# An antibody Fv against a Bradyrhizobium DUF6894 domain-containing protein

Target sequence: MQRYYFPMIHNGRLQPDGEGEMFGSADLASQYGASVARDIGGDPDYDRVSETVVLVFDGEGAEIARHVVQGD

Starting Fv: VH: EVQLVQSGPEVKKPGASIKVSCRASGYSFTSSKFTWVRQAPGQGLEWMGWIRGPRGLTNSAQKFQGRVTMTTDTSTSTAYMEVRSLRSDDTAVYYCARTLGPRRFEYYSMYWGQGTLVTVSS VL: DIVMTQSPLSLPVTLGQPASISCRSSRGLLDSGGYTFLNWFQQRPGQSPRRLIHNVSNRDSGVPDRFSGSGSRTDFTLKISRVEAEDVGVYYCMQSLQDTETFGQGTKVEIK

Here is the predicted structure of the unmutated complex.
Amino acid sequence: MQRYYFPMIHNGRLQPDGEGEMFGSADLASQYGASVARDIGGDPDYDRVSETVVLVFDGEGAEIARHVVQGD
Amino acid sequence: EVQLVQSGPEVKKPGASIKVSCRASGYSFTSSKFTWVRQAPGQGLEWMGWIRGPRGLTNSAQKFQGRVTMTTDTSTSTAYMEVRSLRSDDTAVYYCARTLGPRRFEYYSMYWGQGTLVTVSS
Amino acid sequence: DIVMTQSPLSLPVTLGQPASISCRSSRGLLDSGGYTFLNWFQQRPGQSPRRLIHNVSNRDSGVPDRFSGSGSRTDFTLKISRVEAEDVGVYYCMQSLQDTETFGQGTKVEIK
């Protein structure tokens, strides 16, 4: 189990994540990041011209994944 | 559109339990955070707790620890909050609210259920 | 728990005039990542609460720009630049810095 972090870049502005979430592997953390990105893109209030990326970092500060938000 | 629909009003006797449901539509459930807030008649909002993340992590206010259970059912997109050992001062409207799990995301929307009136009387 | 204290608790206002609500936290709400976990909520009569503002000053989607938030550390303010009839209700500040979240007592805004 390790803590992973999910900061976001929204229209060029970084929104850090200091809370994080515990996962047993980097793959599980990346899958969670993907689900967050999917939820953002599916939100009726999401501005479809926005550029949003969900980042995934491990507890040592390494980026292990990134997920581009796709508006549906 | 995104909507949260809560179970209907209930009347309970002291010592009973109540399980309030909150059904979400239009969103992936695994990244959601559900917050439970109650409001006694004529009073302010009182935070009860939240449940979030893929493993259903919970935290609740100290006054509710030991008698409040929060759960989720991903197959039905429903969050539940149960209060055991009801007392008359548990009479309140109980609200659920939904956000994304990461609380720092400024873009996320916050949605509220319509509230569930629970009356505890003998 | 972080205690949130609002002032005033009752605020009669004249339609079209400004209104201001203060909130003080028992400790700072800024974290190491640079966010201040102070939120403002509105509850109109007979309705569910609605978040107006997060991170001190960021308006939620669909919130009119007559609502603004300001402040830092432990002292925060919600302002309504021109009160409208639909703004009647109770306003709450809320901290979400800790896992245990807390509301202020509420400020009842009504037209006099």

The site on this DUF6894 domain-containing protein combined nonpolar residues, including F6, M8, V36, I40 and V54, with the acidic groups of E19, E21, D39, D43 and D45. In the starting design, VH R52 formed salt bridges with E19 and E21, VH R103 with E19, and VH R98 with D39.

Antibody residues are marked VH or VL, and unmarked residues belong to the target. Numbering is sequential along each chain and follows no antibody scheme. Each candidate was built on the best design so far, called the reference, and compared with it. All structures and effects on binding came from computation, not from experiment.

## The helical face and the light-chain margins

The first candidate carried VH L100V/VL D99S. VH L100, in CDR-H3, rested against D39 and I40, while VL D99, in CDR-L3, lay near the like charge of E19. Predicted affinity was essentially unchanged, and the starting design remained the reference. The complex could not be modelled with confidence, leaving it unclear whether the shorter side chain and the lost charge were each neutral or offset one another.

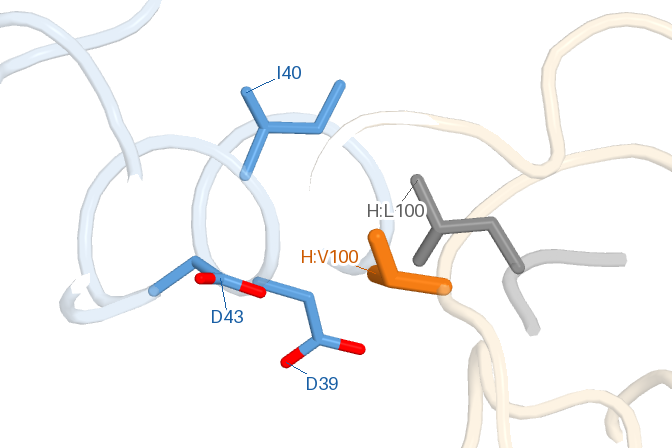
VH L100V beside D39, I40 and D43, with the old side chain in gray, the new one in orange and target residues in blue. Only one of the repeated predictions is pictured each time, with dashes for its possible hydrogen bonds; some don't hold up in repeat predictions, and the text doesn't count them.

VH G26D placed a carboxylate at a CDR-H1 position that had no consistent contact with the target. This candidate ranked worse and was dropped. No reliable bound structure emerged, so contacts could not explain the result. The loop may have needed the backbone freedom of glycine, or the added charge may have suited the acidic site poorly.

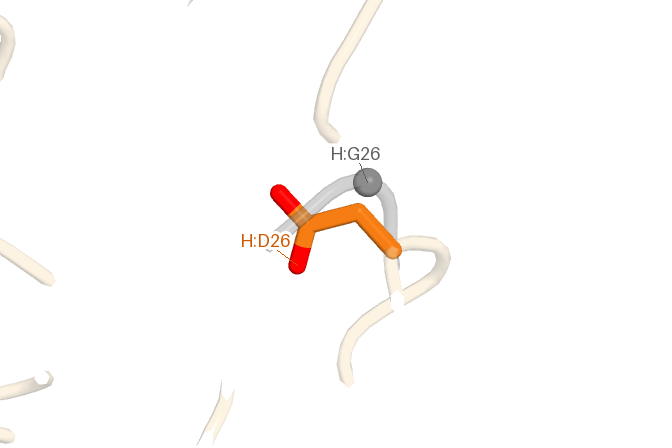
VH G26D, with no target residue near enough to be drawn.

VH S31R/VL S61K replaced two serines with long, basic side chains. VH S31, in CDR-H1, touched V36 and hydrogen-bonded to D39, whereas VL S61, in CDR-L2, only grazed D45. The pair was predicted to impair binding and was not kept. The new side chains could not be placed with confidence, but adding positive charge near acidic residues evidently did not guarantee a better prediction.

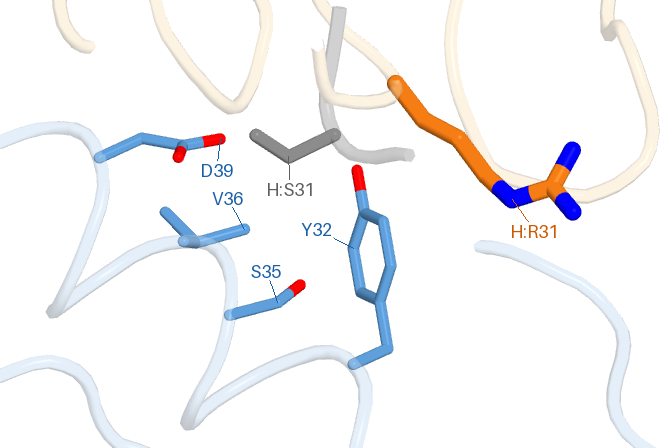
VH S31R with Y32, S35, V36 and D39 of the target.

## The CDR-H2 patch and the nonpolar center

In VH R55Y/R104V, two arginines gave way to uncharged residues. VH R55, in CDR-H2, lay against M1 and M22 and hydrogen-bonded to the M22 backbone, while VH R104, in CDR-H3, contacted P16 and D17. Predicted affinity rose, and this candidate became the reference. VH Y55 now packed against M1 and F23, VH V104 met Q15, and VH S31 gained a contact with S35. Neither arginine had formed a salt bridge, so an aromatic ring and a compact nonpolar group may have supplied packing at a lower cost in desolvation. Their separate contributions were not resolved.

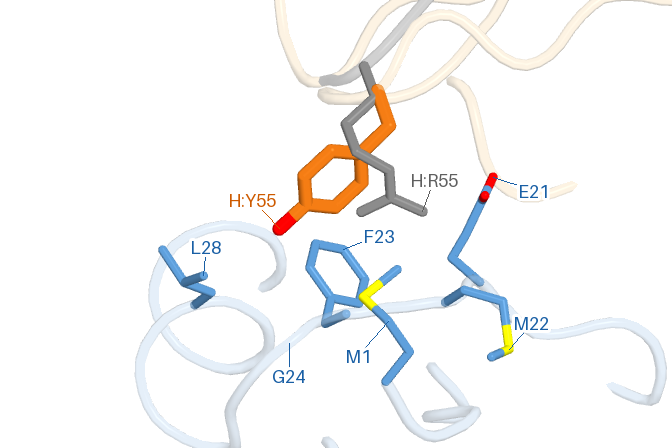
VH R55Y with M1, E21, M22, F23, G24 and L28 of the target.

VH F105Y added a hydroxyl to the CDR-H3 ring that sat among F6, M8, V36, I40 and V54. The swap was predicted to improve binding and was carried forward. Tyrosine preserved the nonpolar contacts and added hydrogen bonds to the backbone of F6 and P7. Burying a hydroxyl is usually costly unless it finds a partner, and here the target's main chain appeared to supply one without displacing the ring.

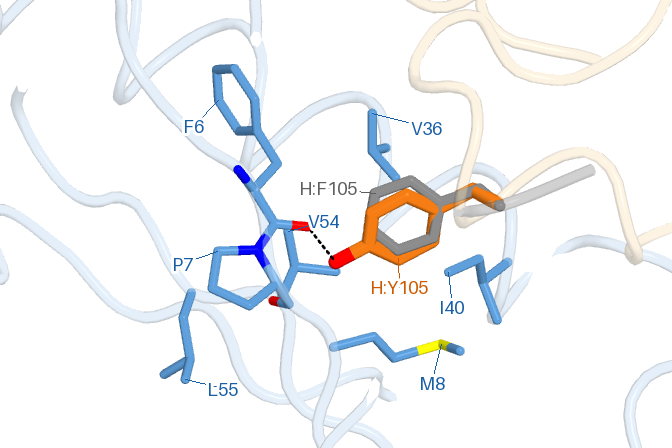
VH F105Y among F6, P7, M8, V36, I40 and V54 of the target.

VH R103P/Y105W altered the same ring, with its packing and backbone hydrogen bonds, together with the CDR-H3 arginine that paired with E19. Predicted affinity fell sharply, and the reference stood. No dependable model of the complex was obtained. Proline cannot form the salt bridge and restricts the loop backbone, while tryptophan is bulkier than tyrosine and lacks its hydroxyl, so either swap could have been responsible.

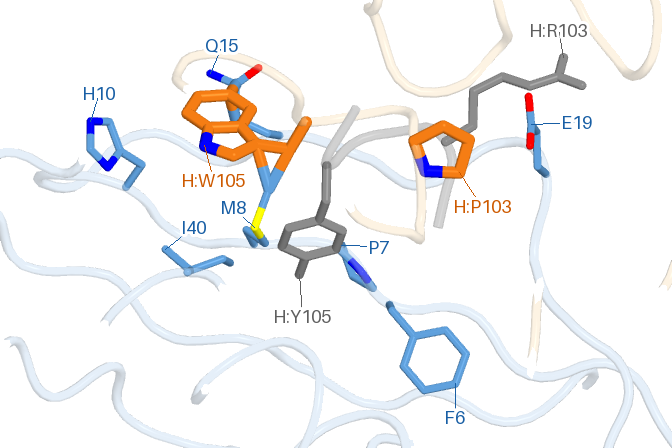
VH R103P/Y105W with target residues including F6, P7, M8, E19 and I40.

## The flanks of the nonpolar center

VH Y107R/VL D60A introduced a positive charge in CDR-H3 and removed a negative one from CDR-L2. Neither original residue held a steady target contact in the reference, although VH Y107 had touched H10 in the starting design. The candidate ranked far better and became the new reference. VH R107 lay along M8 and hydrogen-bonded to Q15, while VL A60 made glancing contact with D45.

Elsewhere, VH R52 gained a hydrogen bond to the G20 backbone, VH V104 reached M8 and VH Y108 reached D43. VH S31 lost its packing against S35 and V36, and VH Y55 lost a hydrogen bond to the G24 backbone. The arginine's contacts and reduced repulsion near D45 were both plausible sources of the gain.

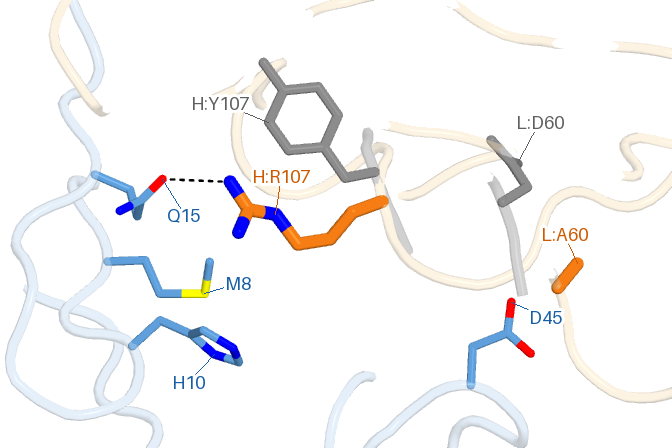
VH Y107R/VL D60A with M8, H10, Q15 and D45 of the target.

VH S31T/Y55D changed the serine that hydrogen-bonded to D39 and the tyrosine that now covered M1, M22 and F23. Predicted affinity decreased greatly, and neither swap was retained. VH T31 kept the hydrogen bond and added packing against Y32 and S35, but VH D55 scarcely reached F23. Packing of VH R52 with E21 and of VL S61 with P44 also disappeared, although VH S109 gained a hydrogen bond to D45. Replacing a ring with a carboxylate on a nonpolar patch seemed the likelier cause, though that swap was not tested alone.

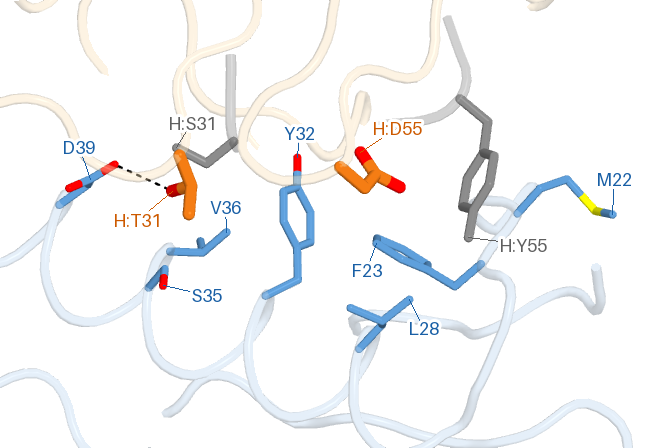
VH S31T/Y55D with target residues including M22, F23, Y32, S35 and D39.

The next candidate, VH V104T/R107Y, concerned two CDR-H3 residues that each contacted M8 and Q15. It was predicted to diminish binding severely and was set aside. VH T104 exchanged the valine's packing for a hydrogen bond to the P16 backbone, and VH Y107 found no lasting partner. Some contacts appeared elsewhere, including VH L100 with V36, but VH Y108 left Y46 and VL G33 lost its backbone hydrogen bond to Q15. The result suggested that covering M8 and Q15 mattered, without showing which swap cost more.

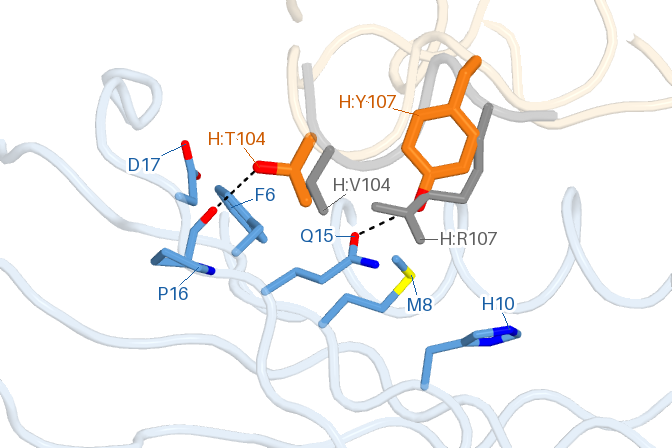
VH V104T/R107Y with target residues including M8, H10, Q15 and P16.

## The CDR-H1 edge near D39

VH Y27R replaced a tyrosine that only brushed D39. The candidate ranked about level with the reference and was not adopted. The arginine packed against D39 and hydrogen-bonded to the G42 backbone, but formed no salt bridge. These contacts may have repaid little more than the cost of ordering a flexible side chain.

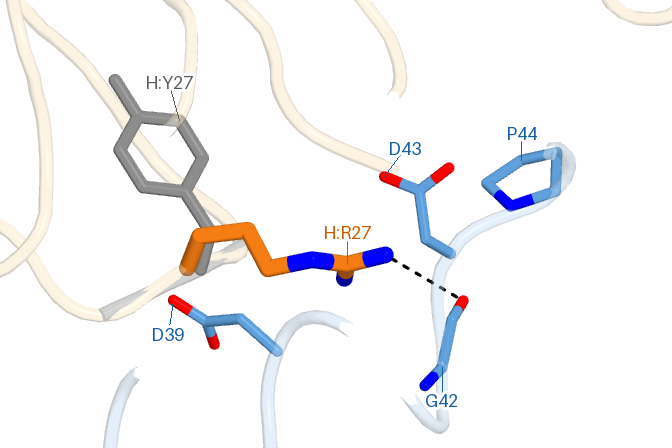
VH Y27R with D39, G42, D43 and P44 of the target.

VH S28T added a methyl group to the neighboring serine, which hydrogen-bonded to D39. Predicted affinity held steady, and serine was retained. Threonine gave up that bond and rested against S35 instead, apparently an even trade.

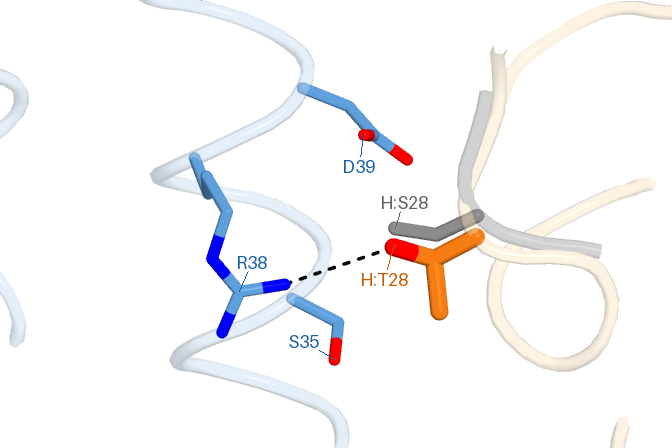
VH S28T with S35, R38 and D39 of the target.

## CDR-H3 and the adjoining light-chain loops

VH Y105F/VL A60D restored two starting residues. In the reference, the tyrosine filled the nonpolar center and bonded to the backbone of F6 and P7, while the alanine lay just within reach of D45. Predicted affinity fell steeply, so both reversions were discarded. VH F105 kept the packing but lost the hydrogen bonds, and VL D60 brought a like charge close to D45. VH V104 also lost contact with M8, while VH S109 gained a hydrogen bond to D45. The result agreed with the earlier benefit of the hydroxyl alone, and charge repulsion may have added to the loss.

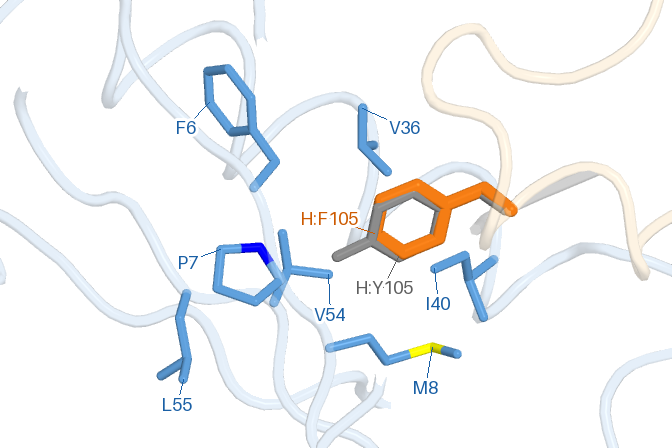
VH Y105F among F6, P7, M8, V36, I40 and V54 of the target.

VH R107E reversed the charge of the residue that lay along M8 and hydrogen-bonded to Q15. This single swap ranked far worse, and arginine stayed. Glutamate made no stable target contact. VH V104 separated from M8, and the hydrogen bonds from VH R52 to G20 and from VL G33 to R13 were lost, although VH P102 gained contact with V36. Since neither tyrosine nor glutamate reproduced its contacts, arginine probably suited this position through its reach, its hydrogen-bond donors and a charge complementary to the acidic target.

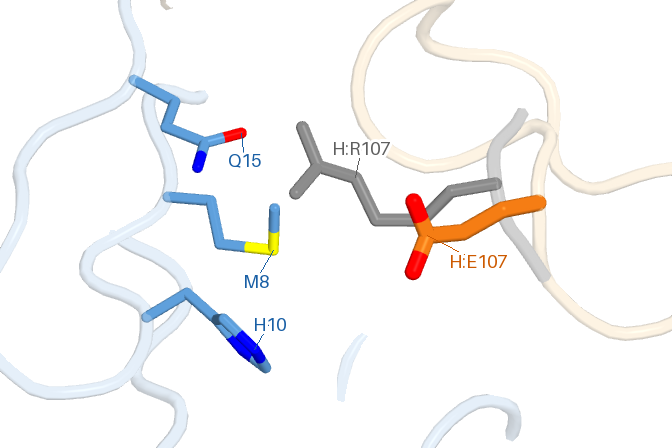
VH R107E with M8, H10 and Q15 of the target.

VH S28N/Y108R changed a serine bonded to D39 and a CDR-H3 tyrosine that spanned M8, I40, D43 and Y46. A large decrease in predicted affinity followed, and the reference was kept. VH N28 touched S35 in place of D39, while VH R108 only skimmed H10 and D43. VH R107 lost its packing with M8, and VH R52 lost its G20 hydrogen bond and E21 packing, though VL S61 gained contact with D45. Threonine at VH position 28 had made a similar trade without penalty, which pointed to the missing ring as the main cause but did not prove it.

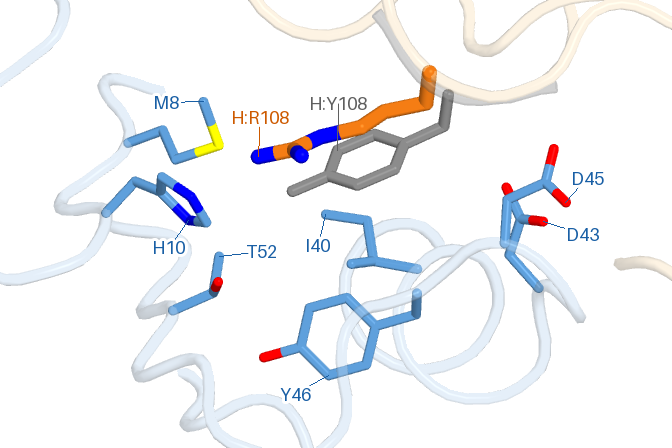
VH Y108R with target residues including M8, H10, I40, D43 and Y46.

VL S32V put a nonpolar side chain at a CDR-L1 position that lightly touched P16. There was no appreciable change in predicted affinity, and the swap was not taken up. Valine packed more fully against P16, but this contact was probably too small or too exposed to matter.

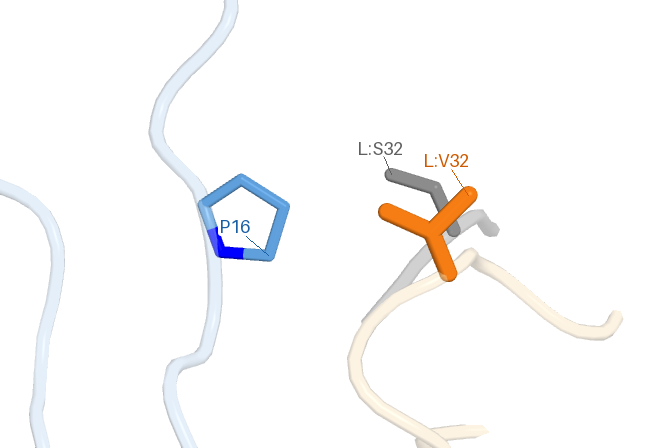
VL S32V beside P16 of the target.

## The interface as a whole

The best design carried VH R55Y/R104V/F105Y/Y107R and VL D60A. It ranked far better than the starting Fv, and its interface was predicted with confidence.

Final Fv: VH: EVQLVQSGPEVKKPGASIKVSCRASGYSFTSSKFTWVRQAPGQGLEWMGWIRGPYGLTNSAQKFQGRVTMTTDTSTSTAYMEVRSLRSDDTAVYYCARTLGPRVYERYSMYWGQGTLVTVSS VL: DIVMTQSPLSLPVTLGQPASISCRSSRGLLDSGGYTFLNWFQQRPGQSPRRLIHNVSNRASGVPDRFSGSGSRTDFTLKISRVEAEDVGVYYCMQSLQDTETFGQGTKVEIK

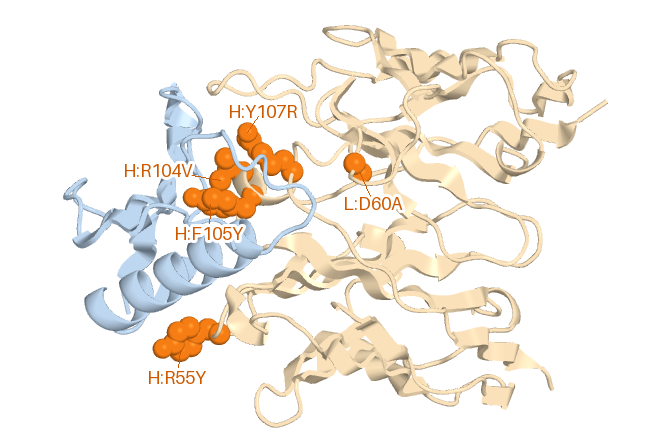
The final complex, with the target in pale blue, the Fv in pale orange and the side chains that differ from the start as orange spheres.

The predictions favored an interface built around CDR-H3. VH position 105 was best served by tyrosine, whose ring packed among F6, M8, V36, I40 and V54 while its hydroxyl reached the target backbone. VH position 107 favored arginine, engaging M8 and Q15. Evidence from paired swaps, and therefore less certain, supported aromatic rings at VH 108 and VH 55, a compact nonpolar residue at VH 104, and a small neutral residue at VL 60 near D45. The salt bridges of VH R52, R98 and R103 persisted in the best design, although none was tested alone.

The predictions disfavored candidates that introduced acidic residues, stripped rings from the nonpolar patches, or combined proline at VH 103 with tryptophan at VH 105. Positive charge was no general remedy, since candidates adding it at VH 27, VH 31, VH 108 or VL 61 ranked no better or ranked worse. New packing at VH 27, VH 28 and VL 32 made little difference. The favored binder covered the surface around M8, supplied hydrogen bonds to the nearby backbone and Q15, and brought no additional carboxylates to this acidic site.